# Edits to an antibody Fv modelled against a Halorubrum protein

The target was the halobacterial output domain-containing protein from Halorubrum.

Target sequence (residues cited without a prefix): MCADTFGVGIHLTDTELQFVVHVPSDVDSGWTDPEAFQSLVAETVWDLLDQQAVLGTIAERFEAETTVTLGTVTLESDGTVVSHELNPPTSTPEDETE

Starting Fv (heavy chain H: and light chain L:, each numbered sequentially): VH: QVQLQESGPGLVKPSETLSLTCTVSGFPVNHYSGHWVRQAPGKGLEWLGVIRPSGNTDYNTPFTSRLTISVDTSKNQFSLKLSSVTAADTAVYYCARSDFLYLAHWGQGTLVTVSS VL: EIVLTQSPDFQSVTPKEKVTITCRASQSIILLLHWYQQKPDQSPKLLIKHAKTLLSGIPSRFSGSGSGTDFTLTINSLEAEDAATYYCQQSFSNSLTFGQGTKLEIK

All structures were predicted, and all binding outcomes were computed from them rather than measured.

## 1. Mutant L:K52Y

L:K52Y replaced a CDR-L2 lysine that grazed D14. Set against the starting Fv, the initial working design, the mutant was a much weaker predicted binder and was discarded. No reliable pose emerged, and the faint original contact did not explain so large a loss.

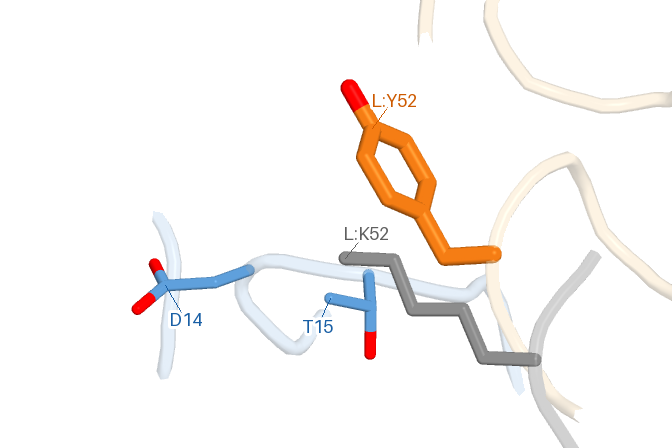
L:K52Y near D14 and T15, with the old side chain gray, the new one orange and target residues blue. The close-ups each come from a single predicted structure, whose polar contacts are dashed; the text goes by what most predictions agree on, which may be fewer bonds.

## 2. Mutant H:Y32K

H:Y32K removed a CDR-H1 tyrosine that lay against A36 and S39 and hydrogen-bonded to the A36 backbone. The computed verdict was destabilizing for binding, and the edit was dropped. The complex could not be modelled with confidence, but a flexible lysine probably covered this helical surface less well than the ring had.

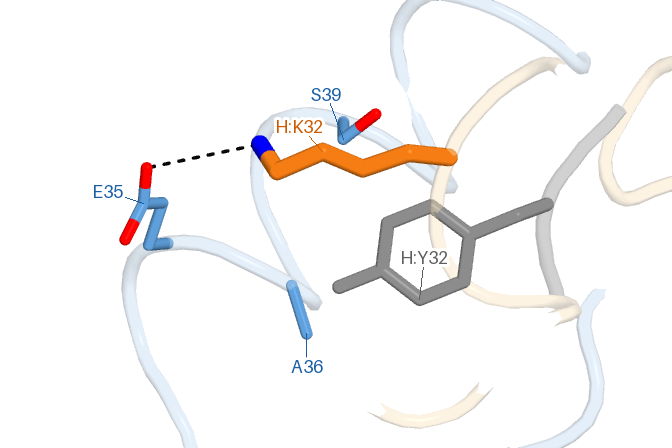
H:Y32K beside target residues E35, A36 and S39.

## 3. Mutant H:Y32N, L:L31N

H:Y32N replaced the same tyrosine, while L:L31N replaced a CDR-L1 leucine resting on loop residues T15 and E16. With both, the binder was predicted to hold the target far less firmly, and neither was kept. Its placement was uncertain. Asparagine may have offered too little nonpolar surface at either site, though the effects could not be separated.

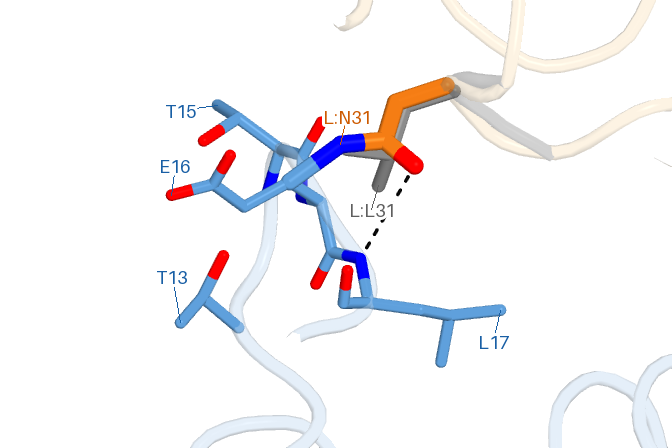
L:L31N beside target residues T13, T15, E16 and L17.

## 4. Mutant H:F100W, L:T53K

H:F100W enlarged a CDR-H3 residue touching F19, A42 and W46, and L:T53K replaced a CDR-L2 threonine that scarcely reached E16. Together they greatly boosted predicted affinity and entered the working design.

H:W100 contacted I10, F19 and W46 and hydrogen-bonded to Q51, while L:K53 formed a salt bridge with E16. The indole plausibly suited a hydrophobic site with a polar rim, and the lysine an acidic loop, but neither edit could be credited alone.

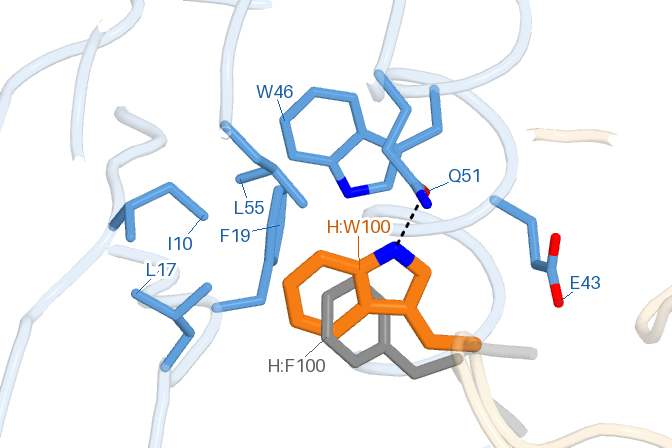
H:F100W among target residues I10, F19, W46 and Q51.

## 5. Mutant H:W100Y

H:W100Y exchanged the tryptophan contacting I10, F19, W46 and Q51 for tyrosine. The mutant ended up binding far worse in the prediction, so tryptophan stayed. H:Y100 touched F19, A42 and W46, as phenylalanine had, and L:I30 gained contact with L17. Losing I10 and the Q51 hydrogen bond may have contributed, as may placing a hydroxyl in nonpolar surroundings.

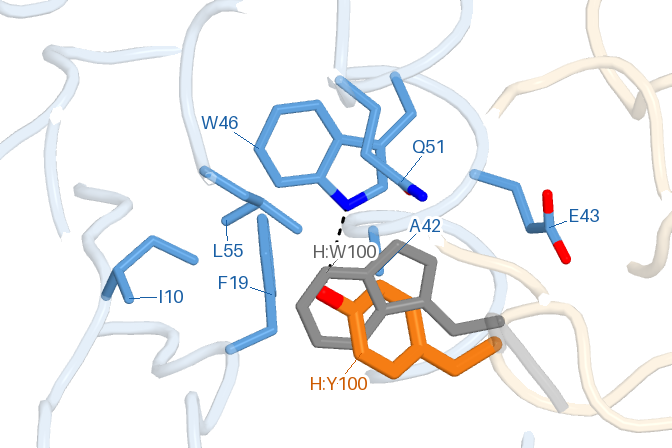
H:W100Y among target residues I10, F19, A42, W46 and Q51.

## 6. Mutant H:H31I, H:W100L

H:H31I altered a CDR-H1 histidine that brushed S39 and L40, and H:W100L removed the indole from I10, F19, W46 and Q51. Compared with the working design, the mutant was a roughly equivalent predicted binder and was not adopted.

H:I31 lay against A36 and L40, whereas H:L100 only skimmed A42 and E43. Better packing at H:31 may have offset a loss at H:100, or nonpolar leucine may simply have been tolerated better than tyrosine.

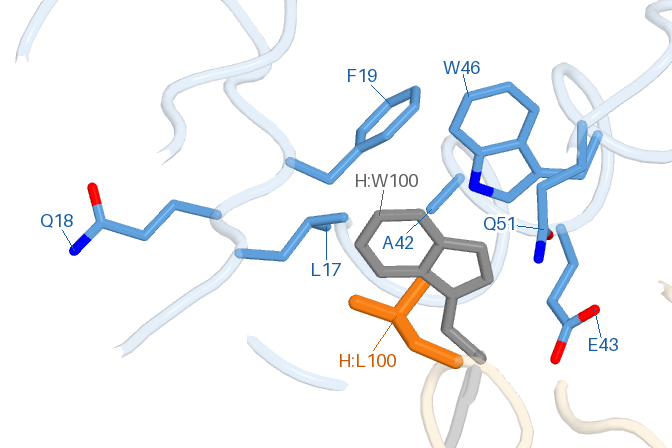
H:W100L among target residues F19, A42, E43, W46 and Q51.

## 7. Mutant H:P53M

H:P53M replaced a CDR-H2 proline seated on L40 and E43. The edit was computed to destabilize binding and was rejected. Methionine retained only L40, and L:F92 lost contact with L55. The compact proline ring probably fitted the helix better or helped shape its own loop.

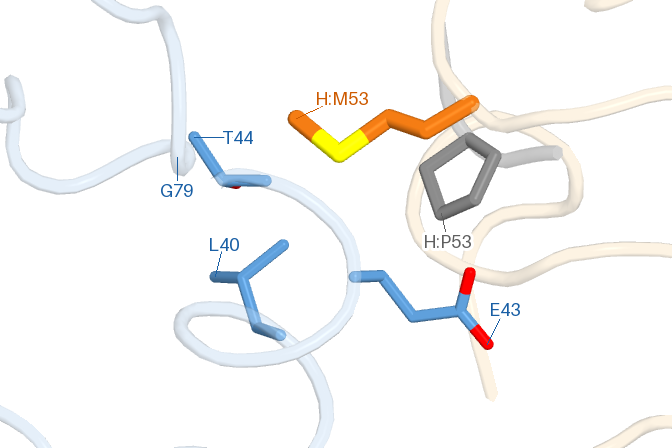
H:P53M near target residues L40, E43, T44 and G79.

## 8. Mutant L:H50N

L:H50N replaced a CDR-L2 histidine that touched and hydrogen-bonded to E16. With this edit, the modelled binder held the target about as firmly, and the working design was unchanged. Asparagine still touched E16 but made no hydrogen bond, while H:H31 gained L40 and L:L31 lost T15. That bond appeared dispensable, perhaps because L:K53 also engaged E16.

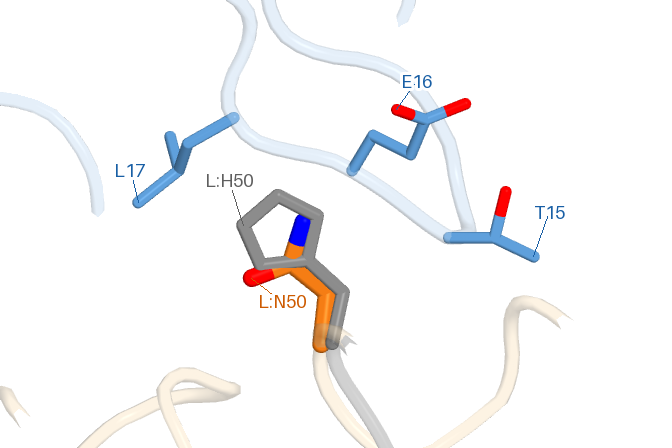
L:H50N beside target residues T15, E16 and L17.

## 9. Mutant H:H31N, H:N56R

H:H31N changed the histidine bordering S39 and L40, and H:N56R changed a CDR-H2 asparagine then in marginal contact with D47. The pair left predicted affinity about level and was not carried forward. H:N31 met L40 and H:R56 formed a salt bridge with D47, while L:L31 lost T15. The new ion pair may have done little more than repay the cost of displacing water.

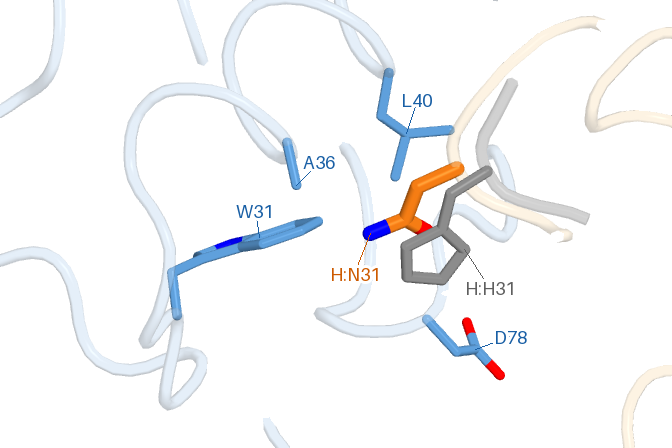
H:H31N near target residues W31, A36, L40 and D78.

## 10. Mutant H:S33Y

H:S33Y replaced a CDR-H1 serine hydrogen-bonded to E43. The mutant was predicted to end up binding far worse and was discarded. No dependable pose was obtained. A rigid, bulky ring may have found no room beside E43.

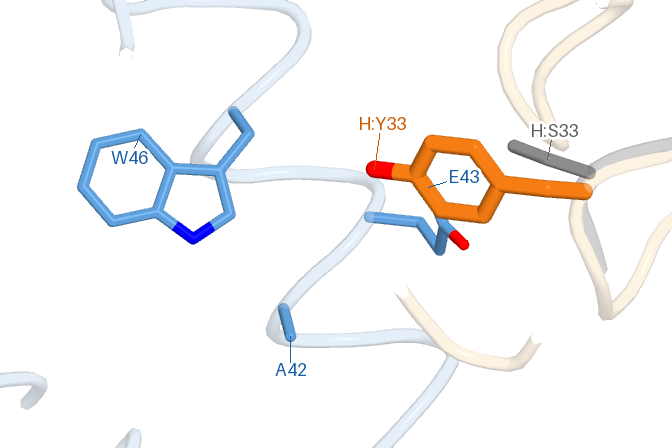
H:S33Y laid onto the earlier design's pose, with target residues A42, E43 and W46.

## 11. Mutant L:F92Y

L:F92Y added a hydroxyl to a CDR-L3 ring lying across Q52, L55 and G56. Set against the working design, the mutant was a stronger predicted binder and replaced it.

L:Y92 stayed against Q52 and G56 and hydrogen-bonded to the Q52 backbone. Elsewhere, H:P28 and H:H31 reached A36 and the H:H31 backbone bonded to S39, while L:L31 lost T15 and L:L32 lost L17. The gain probably reflected the added polar anchor, possibly with some reseating of the Fv.

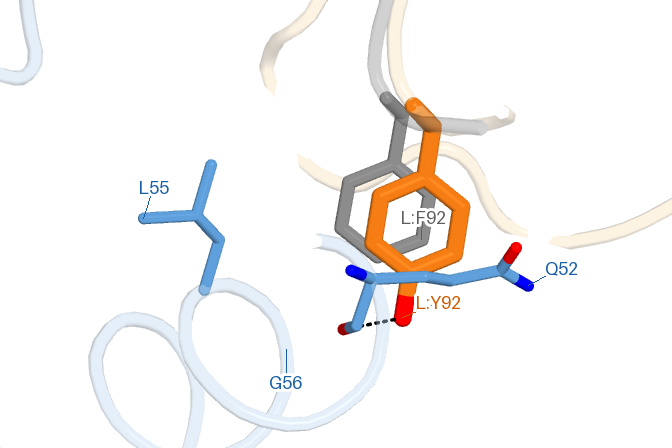
L:F92Y against target residues Q52, L55 and G56.

## 12. Mutant H:L101F

H:L101F enlarged a CDR-H3 leucine that lightly touched Q51 and L55. The computed verdict was strongly destabilizing for binding, and leucine was retained. H:F101 contacted L55 and H:N56 hydrogen-bonded to D47. However, H:P28 lost A36, H:S33 lost its backbone hydrogen bond to E43, and framework residue L:K49 lost its salt bridge with E16. Losses on both chains suggested that the larger ring had shifted the binder.

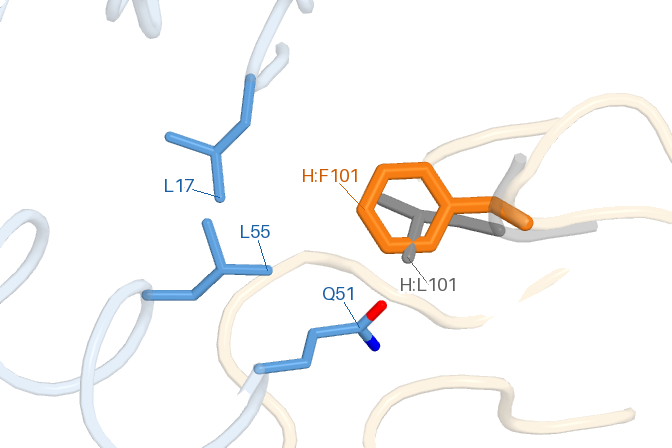
H:L101F near target residues L17, Q51 and L55.

## 13. Mutant H:P53N

H:P53N put a polar residue in place of the proline on L40 and E43. With it, the binder was expected to hold the target less firmly, so proline remained. Asparagine preserved both contacts, but the H:S33 backbone bond to E43 disappeared and H:W100 lost L17 and Q18. Taken with the methionine result, this suggested that proline helped position the surrounding interface.

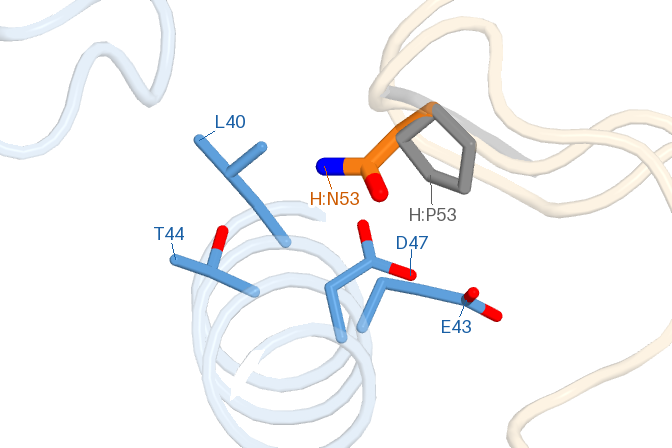
H:P53N near target residues L40, E43, T44 and D47.

## 14. Mutant H:S33K

H:S33K replaced the serine that bonded to E43 through both side chain and backbone. The edit boosted predicted affinity and joined the working design. H:K33 lay along E43 and formed a salt bridge with it, and L:H50 gained a hydrogen bond to the L17 backbone. Unlike tyrosine, lysine offered a complementary charge on a slender chain that could presumably bend to fit.

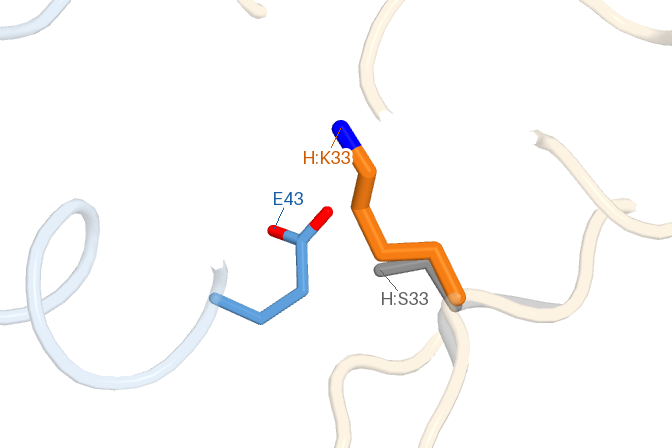
H:S33K beside target residue E43.

## 15. Mutant H:Y32S, L:K53R

H:Y32S removed the ring covering A36 and S39, and L:K53R replaced the lysine that touched T15 and paired with E16. In the prediction, the mutant ended up binding far worse, and both edits were dropped. It could not be placed reliably. Because arginine conserved the charge and other H:Y32 replacements had also fared poorly, losing tyrosine was the likelier cause, though this was not isolated.

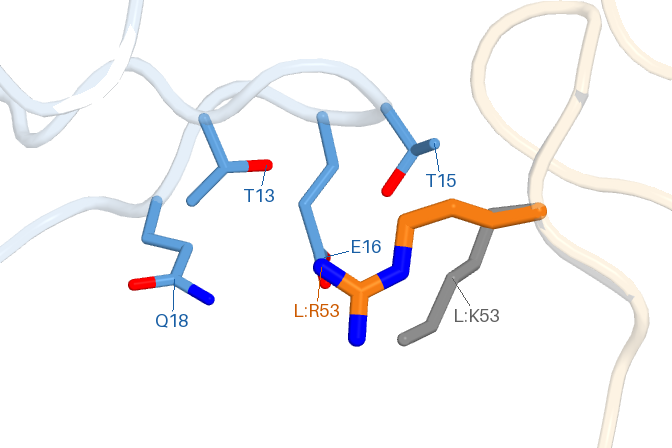
L:K53R laid onto the earlier design's pose, with target residues T13, T15, E16 and Q18.

## 16. Mutant H:R52Y, L:L31K

H:R52Y replaced a CDR-H2 arginine at the fringe of E43 and D47, and L:L31K replaced the leucine against E16 and L17. Relative to the working design, the mutant was a much weaker predicted binder and was rejected. Its binding geometry remained unresolved. Removing positive charge near the acidic helix, losing nonpolar contact with L17, or both could have been responsible.

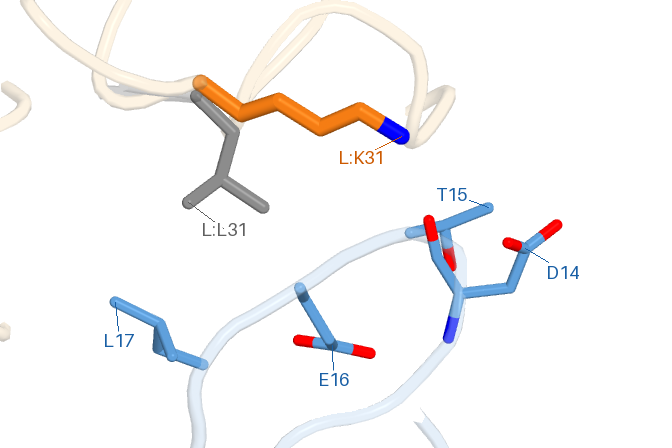
L:L31K laid onto the earlier design's pose, with target residues D14, T15, E16 and L17.

## Final design and target preferences

The best design carried H:S33K, H:F100W, L:T53K and L:F92Y. It had a confidently modelled interface and was predicted to bind far better than the starting Fv.

Final sequence: VH: QVQLQESGPGLVKPSETLSLTCTVSGFPVNHYKGHWVRQAPGKGLEWLGVIRPSGNTDYNTPFTSRLTISVDTSKNQFSLKLSSVTAADTAVYYCARSDWLYLAHWGQGTLVTVSS VL: EIVLTQSPDFQSVTPKEKVTITCRASQSIILLLHWYQQKPDQSPKLLIKHAKKLLSGIPSRFSGSGSGTDFTLTINSLEAEDAATYYCQQSYSNSLTFGQGTKLEIK

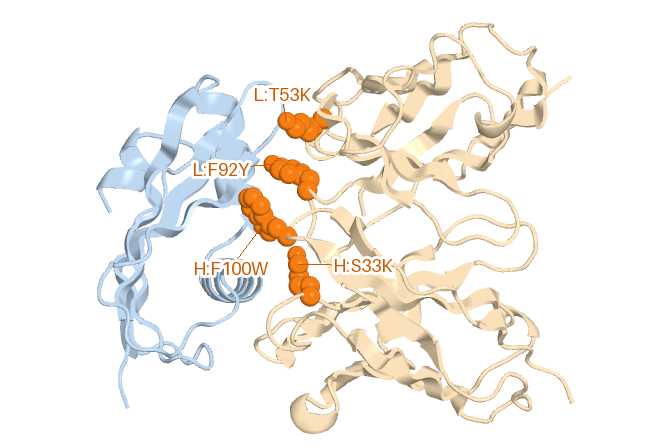
The final complex, with the target pale blue, the binder pale orange and side chains differing from the start as orange spheres.

The predictions favored tryptophan at H:100, where it spanned a largely hydrophobic site including I10, L17, F19, W46 and L55 and hydrogen-bonded to Q51. Around it, they favored tyrosines at H:32 and L:92, each combining helix packing with a hydrogen bond to the target backbone, and proline at H:53. Lysine at H:33 suited E43. Lysine at L:53 and leucine at L:31 appeared to suit the region around E16, although both were tested only in paired edits. An added salt bridge did not guarantee improvement, as the mutant carrying H:R56 showed.

The predictions disfavored replacing H:Y32 or H:P53 and placing tyrosine at H:100. They also weighed against the aromatic rings tried at H:33, H:101 and L:52, so a small or lightly contacting residue was no assurance that a ring would be tolerated.